The target is a calcium-binding protein from the cyanobacterium Microcystis, or possibly one domain of it. Its binding site is a largely hydrophobic patch of β-strands, bordered by loops that carry charged side chains and exposed backbone.

Target sequence: MTGGSGRDFFRYNSRTEGIDTIADFNVLDDTILVSRSGFSGGLTVGTLLNTQFTTGTSATTSAHRFIYNASNGQLLYDIDGTGTTAASQIATLSPTLAVTASNFVVF

The starting design is a 75-residue minibinder: QLLLLLLKELSDGSWSAIVNNDEEDEVYIVDISKAISVEVIFDKNSESWIITADDGNVKRRYIVKKNGEVIVRIL

Co-folded model of the target and the binder:
């Protein structure tokens, strides 16, 4: 999936969808839309809480839900953070992006 | 309920809004013109979000209805 120029929206209705590659995600303009009901894990409608996003290879708190790995571009979802459930990949973005929680909207 | 989830200025000066109709489990993406100011009002009578974008010369009103229809008027 290629985002192109301008604002793009990448909608994920569940965490069991196939893994997409987003080759040109624009952190300034683009938004990843995620379904609260399809992802579970205590997401709240609206802009993703800063406490639910981190960069790195894995969750480091029980509140983390989305993890962006800047080394390889992987975007992971973890339903319970540091809990016993392993994170799973939902997308591959470009590496080295400055992704933040503000790039996510929960609906 | 019709919720305004996001209103954001993009890097080119245009704006986007994301509106959610939680009764229909629908998300509406509203493309808004370039603007130096944007005002937002929920009109209870029409159950619509009204977004007014002013580029310093022309004002455009975007009426986002509960069914996802967007009506654009030049003011």
């Amino acid at each position: 999936m290629t985002g192109g120029s301008g604002r793009d929206f990448f909608r994920y209705n569940s965490r069991t969808e196939g893994i997409d590659t987003i080759a040109d995600f624009n952190v300034l303009d683009d938004t990843i839309l995620v379904s609260r009901s399809g992802f579970s894990g205590g997401l709240t409608v609206g802009t993703l809480l800063n406490t639910q996003f981190t960069t790195g290879t894995s969750a480091t708190t029980s509140a983390h839900r989305f993890i962006y790995n800047a080394s390889n571009g992987q975007l992971l979802y973890d339903i319970d953070g540091t809990g016993t459930t392993a994170a799973s990949q939902i997308a591959t973005l470009s590496p080295t992006l400055a992704v933040t929680a503000s790039n996510f909207v929960v609906f | 309920q019709l919720l305004l989830l996001l209103l954001k200025e993009l890097s080119d000066g245009s704006w986007s809004a994301i509106v959610n109709n939680d009764e229909e489990d629908e998300v509406y993406i509203v493309d808004i013109s370039k603007a130096i100011s944007v005002e937002v009002i929920f009109d209870k009578n029409s159950e619509s979000w009204i977004i007014t974008a002013d580029d310093g010369n022309v004002k455009r009103r975007y009426i986002v209805k509960k069914n996802g229809e967007v009506i654009v008027r030049i003011l």

The binder meets this site mainly with its first three strands. Each mutant is made from the working design, the best so far, and compared with it, and all edits are to the binder. Both the structures and the effects on binding are computed, and none has been tested by experiment.

## Mutant 1: Lys8 to Met

Lys8, in strand 1, hydrogen-bonds to the backbone of target Leu28. With Lys8 to Met, the modelled complex seems far more loosely bound, and the edit is dropped. The binder can no longer be placed reliably. Methionine has similar reach but lacks the ammonium group, which probably helps to secure this target loop.

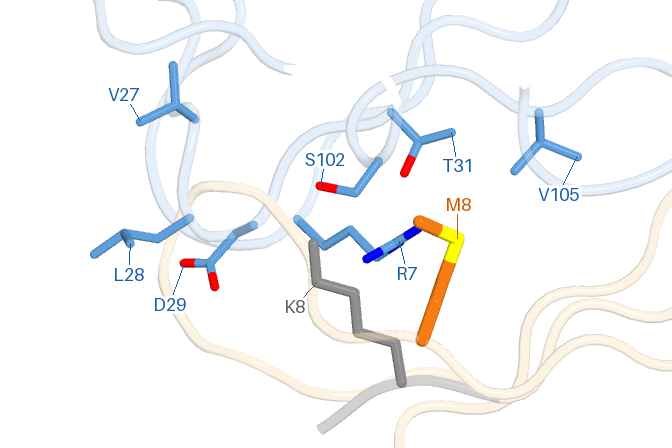
Lys8 to Met, with the old side chain in gray, the new one in orange and target residues, including Leu28, Asp29 and Thr31, in blue. Dashes in these pictures mark polar contacts in a single prediction; the text goes by what most predictions agree on, which may be fewer bonds.

## Mutant 2: Leu5 to Phe and Ile29 to Gln

Leu5, in strand 1, rests against target Val45, Val105 and Phe107, while Ile29, in strand 3, meets target Phe9. For the binder carrying both edits, predicted association is strongly disfavored relative to the working design. No dependable binding mode emerges. The ring may crowd its neighbors, or the polar amide may suit Phe9 poorly, but the two effects cannot be separated.

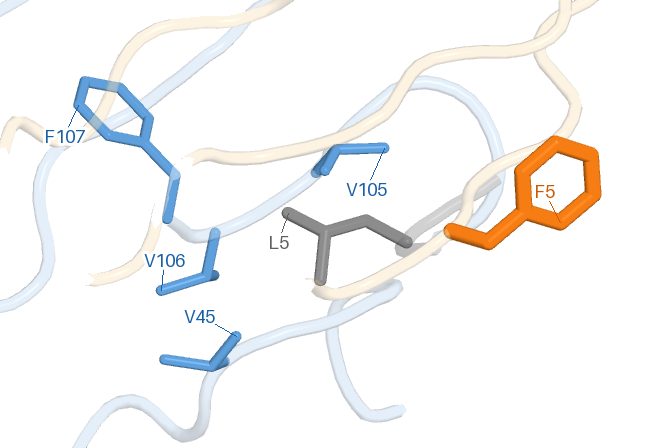
Leu5 to Phe beside target Val45, Val105 and Phe107.

## Mutant 3: Ser11 to Lys

Ser11, in the loop after strand 1, hydrogen-bonds to target Asp29 through both backbone and side chain. With Ser11 to Lys, the predicted affinity falls sharply, and the binder's position becomes uncertain. Although lysine complements the aspartate in charge, it probably cannot reproduce the close geometry of a short hydroxyl.

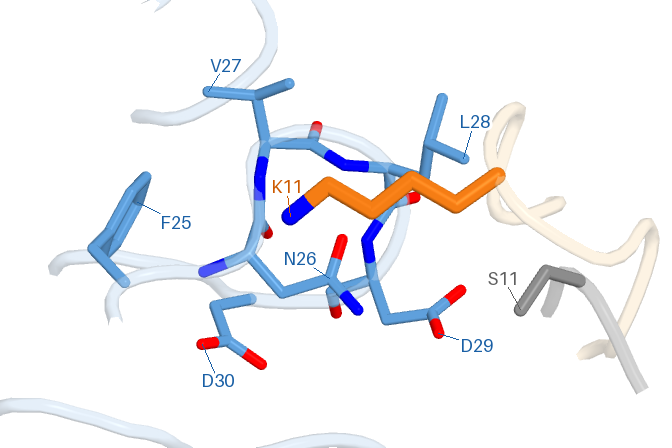
Ser11 to Lys near target Leu28, Asp29 and Asp30.

## Mutant 4: Leu6 to Lys and Ser11 to Asn

Leu6, in strand 1, lies against target Val105, and Ser11 holds target Asp29. Upon these two edits, the complex is predicted to form much less readily, with no well-defined arrangement. Loss of the serine hydroxyl is a plausible cause, although this mutant isolates neither edit.

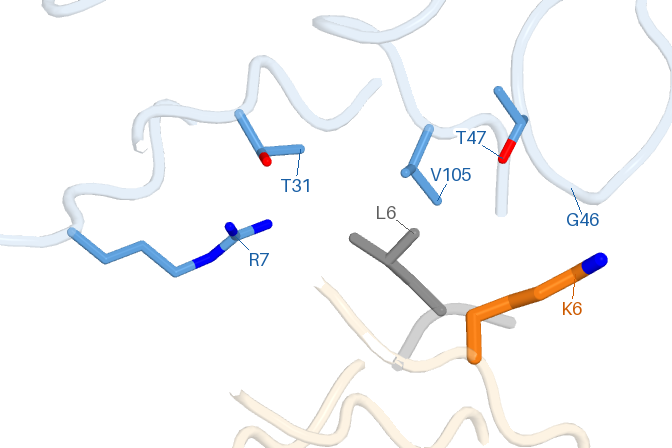
Leu6 to Lys with target Gly46, Thr47 and Val105.

## Mutant 5: Val27 to Ile

Val27, in strand 3, contacts target Phe107. The calculations indicate that Val27 to Ile is roughly neutral toward complex formation, so it is not adopted. Isoleucine keeps the same partner, while binder Leu5 loses target Val45. The extra carbon appears to add little.

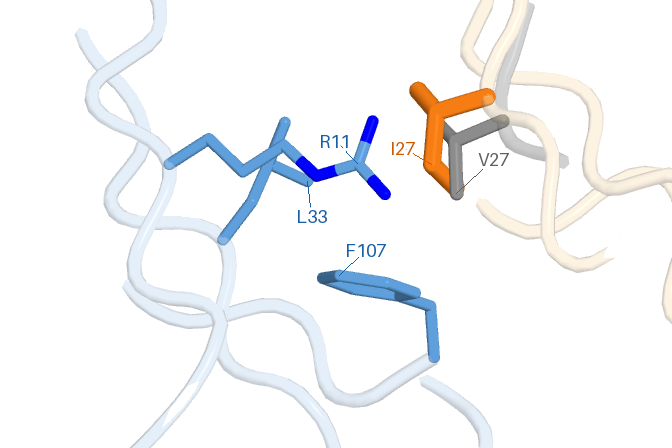
Val27 to Ile beside target Arg11, Leu33 and Phe107.

## Mutant 6: Ser11 to Thr

This edit keeps the hydroxyl with which Ser11 engages target Asp29 and adds a methyl group. In terms of predicted binding, it is a large step backward, leaving the binder without a reliable placement. A hydroxyl alone is evidently insufficient. Since lysine, asparagine and threonine are all larger than serine, the loop may need a small, unbranched residue here.

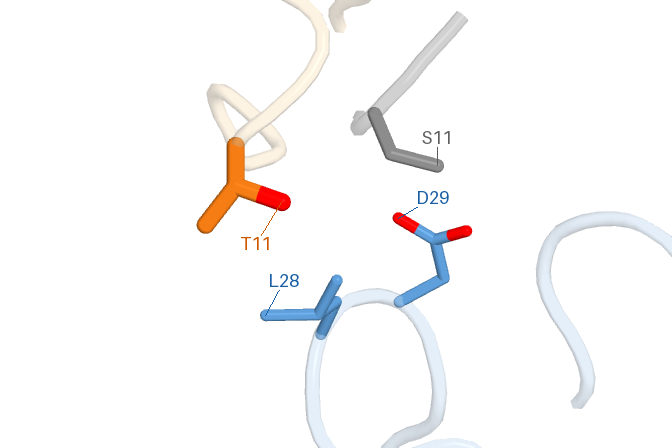
Ser11 to Thr next to target Leu28 and Asp29.

## Mutant 7: Val27 to Tyr

An aromatic ring replaces the valine that touches target Phe107. With Val27 to Tyr, the modelled complex seems about as tightly bound, and the working design stands. Tyrosine reaches target Arg11 and Leu33 as well as Phe107, and binder Leu5 gains target Gly46. The position seems to have room for bulk without profiting from it.

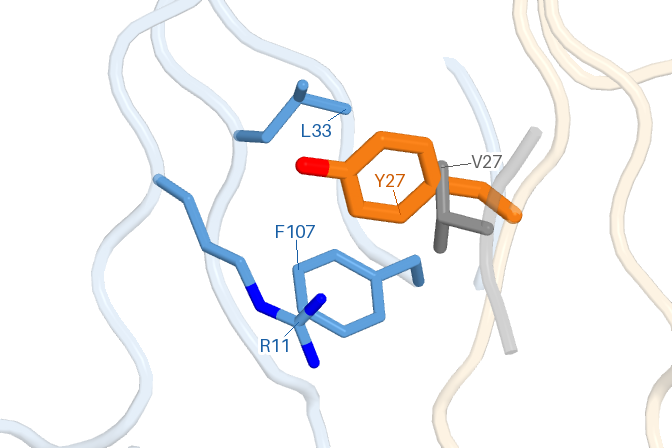
Val27 to Tyr beside target Arg11, Leu33 and Phe107.

## Mutant 8: Asn20 to Tyr

Asn20, in strand 2, only grazes target Val45. For the binder carrying Asn20 to Tyr, predicted association is strongly favored, and this mutant becomes the working design. Tyr20 lies against target Phe107. The likely reason is that a broad ring covers this aromatic surface better than a short polar amide can.

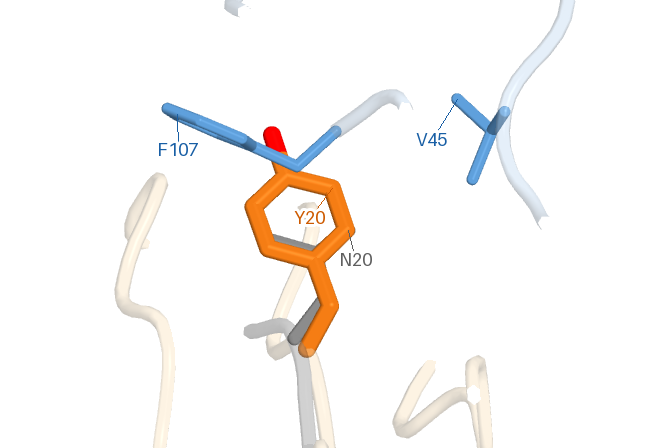
Asn20 to Tyr with target Val45 and Phe107.

## Mutant 9: Ile29 to Lys

Ile29 provides a hydrophobic contact with target Phe9. With Ile29 to Lys, the computed affinity falls steeply, and no trustworthy complex is obtained. Burying a charge against this ring is probably costly. A need for a nonpolar residue would also fit the glutamine-bearing mutant 2.

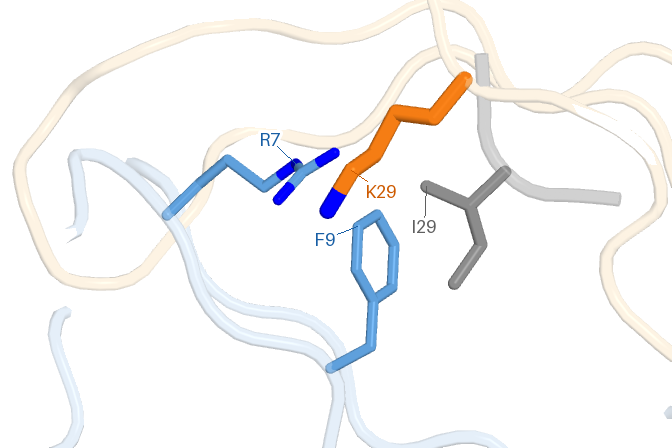
Ile29 to Lys near target Arg7 and Phe9.

## Mutant 10: Val27 to Ile

Val27, which touches target Phe107, is now edited with Tyr20 in place. Upon Val27 to Ile, the complex is expected to form about as readily, and the edit is not kept. Ile27 contacts target Arg11, Leu33 and Phe107, and binder Asp25 gains a salt bridge to Arg11. However, binder Leu5 loses target Val45 and binder Ile18 loses target Val105, so gains and losses may cancel.

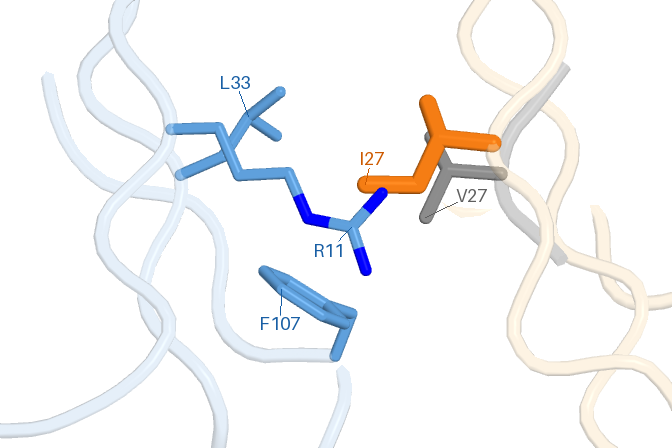
Val27 to Ile with target Arg11, Leu33 and Phe107.

## Mutant 11: Leu6 to Lys and Val27 to Ile

Leu6 sits against target Val105, and Val27 against target Phe107. The calculations indicate that the paired edits favor complex formation, and both are carried forward. Lys6 keeps the Val105 contact and adds a hydrogen bond to the backbone of target Ser102, while the other contact changes repeat those of mutant 10.

Because Ile27 alone is neutral, the gain points to Lys6, at least in this combination. Its aliphatic stem probably stands in for leucine while its tip reaches a carbonyl. This also casts suspicion on Ser11 to Asn in mutant 4.

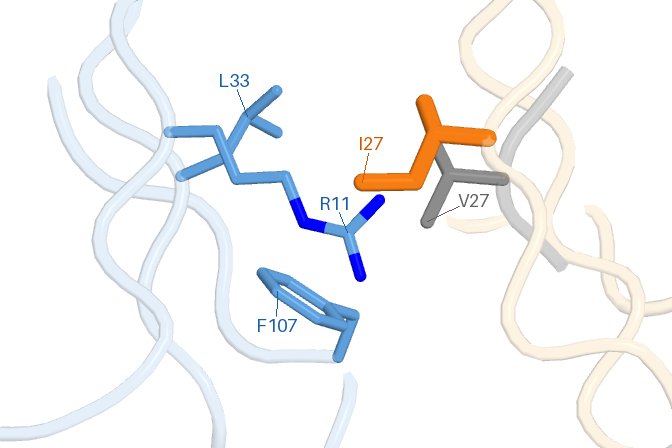
Val27 to Ile, one edit of the pair, near target Arg11, Leu33 and Phe107.

## Mutant 12: Lys8 to Gly

In the working design, Lys8 now lies along target Asp29 and hydrogen-bonds to the backbone of target Asp30. In terms of predicted binding, Lys8 to Gly is a step backward. Glycine makes no persistent contact, although binder Ser16 and Ile18 gain contacts with target Arg7 and Thr31, respectively. These apparently do not compensate for the missing lysine.

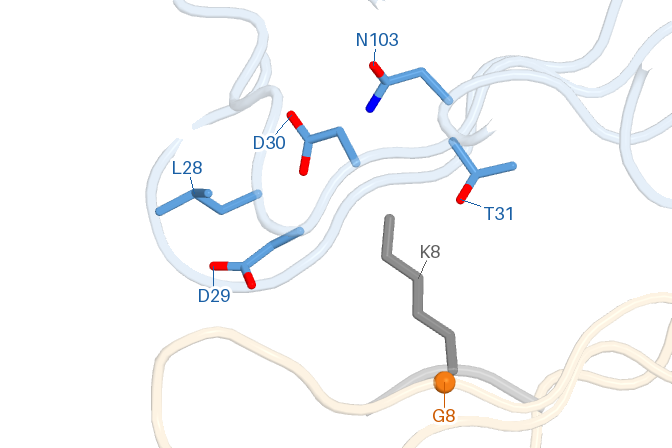
Lys8 to Gly beside target Asp29, Asp30 and Thr31.

## Mutant 13: Gln1 to Gly

Gln1, at the binder's N-terminus, has no lasting contact with the target. With Gln1 to Gly, the modelled complex seems far more loosely bound, and its arrangement is uncertain. The contacts do not explain this result.

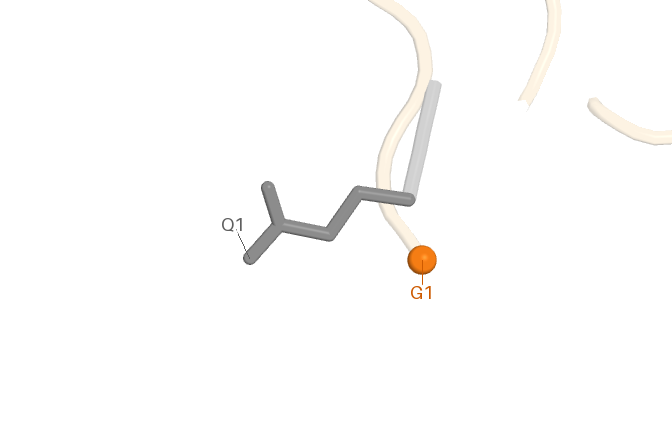
Gln1 to Gly, with no target residue near enough to show.

## Mutant 14: Ser48 to Thr

Ser48, in strand 5, makes no stable contact with the target. For the binder carrying Ser48 to Thr, predicted association is on par with the working design, which is retained. Threonine likewise finds no partner, presumably because the position lies outside the interface.

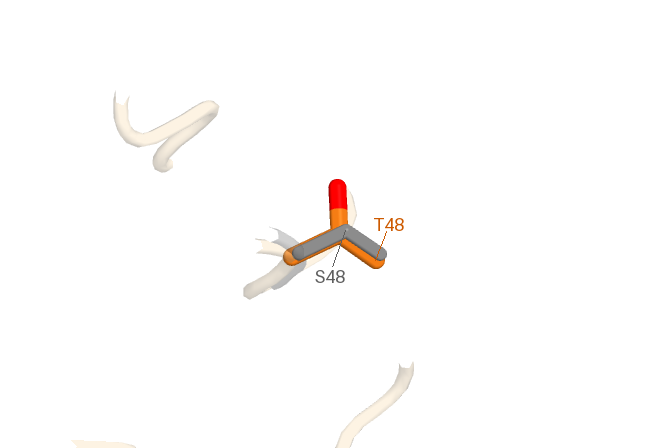
Ser48 to Thr, with no target residue within drawing distance.

## Mutant 15: Ser16 to Ala and Glu24 to Thr

Ser16, in strand 2, brushes target Arg7 and Phe9, whereas Glu24, in a loop, has no consistent target partner. With both edits, the predicted affinity rises, and this mutant becomes the working design. Ala16 only skims Phe9 and Thr24 remains unengaged, but binder Lys8 gains a hydrogen bond to target Thr31. A small shift in the binder's seating may be responsible, though neither edit can be credited alone.

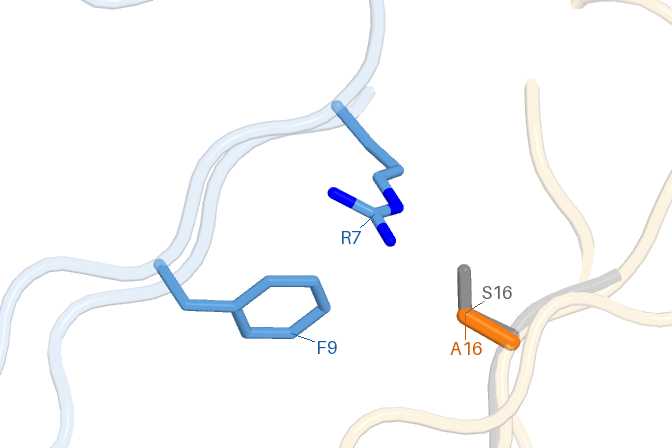
Ser16 to Ala near target Arg7 and Phe9.

## Mutant 16: Lys8 to Arg

Lys8 now contacts target Asp29 and hydrogen-bonds to target Thr31 and the Asp30 backbone. Upon Lys8 to Arg, the complex is predicted to form less readily, so lysine stays. Arginine preserves these interactions and adds a hydrogen bond to the backbone of target Leu28, so the contacts do not account for the loss. Its bulkier head may fit the loop less comfortably.

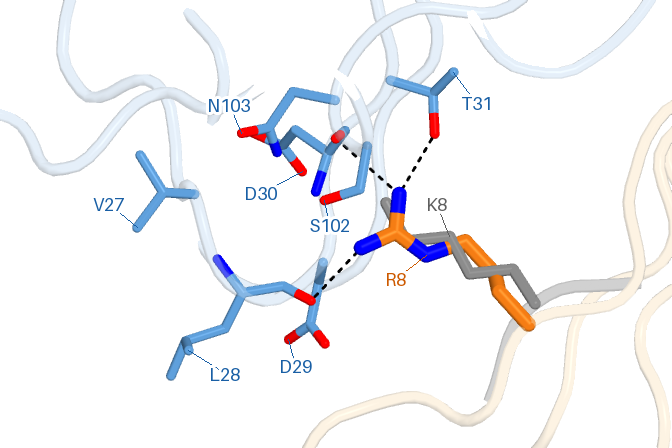
Lys8 to Arg among target Leu28, Asp29, Asp30 and Thr31.

## The final design and the target's preferences

The best design is mutant 15, which is predicted to bind far better than the start. It carries Leu6 to Lys, Ser16 to Ala, Asn20 to Tyr, Glu24 to Thr and Val27 to Ile.

Final sequence: QLLLLKLKELSDGSWAAIVYNDETDEIYIVDISKAISVEVIFDKNSESWIITADDGNVKRRYIVKKNGEVIVRIL

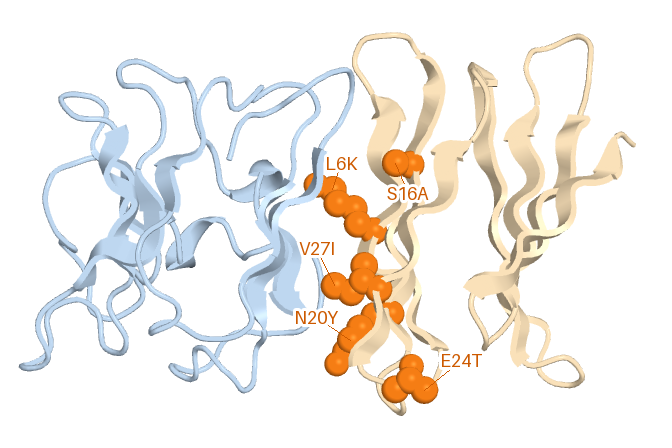
The whole final complex, with the target in pale blue, the binder in pale orange and side chains that differ from the start as orange spheres.

The predictions favor a hydrophobic binder face over target Phe9, Leu33, Val105 and Phe107, supplied by Leu5, Ile18, Tyr20, Ile27 and Ile29. The clearest gain comes from an aromatic ring at binder position 20, whereas position 27 accepts valine, isoleucine or tyrosine about equally. Ala16 and Thr24 are supported only as a pair.

Around this core, the predictions favor precisely sized polar groups: Lys6 for the backbone of target Ser102, Lys8 for target Asp29 to Thr31, and Ser11 for target Asp29. Binder Asp25 and Asp31 form modelled salt bridges with target Arg11 and Arg7, and binder Leu10 rests against target Arg7 and Asp29, though no edit probes these residues. The changes to avoid in the binder are a replacement for Lys8, a larger residue at position 11, a charged or probably any polar residue at position 29 and, for reasons unexplained, glycine at position 1.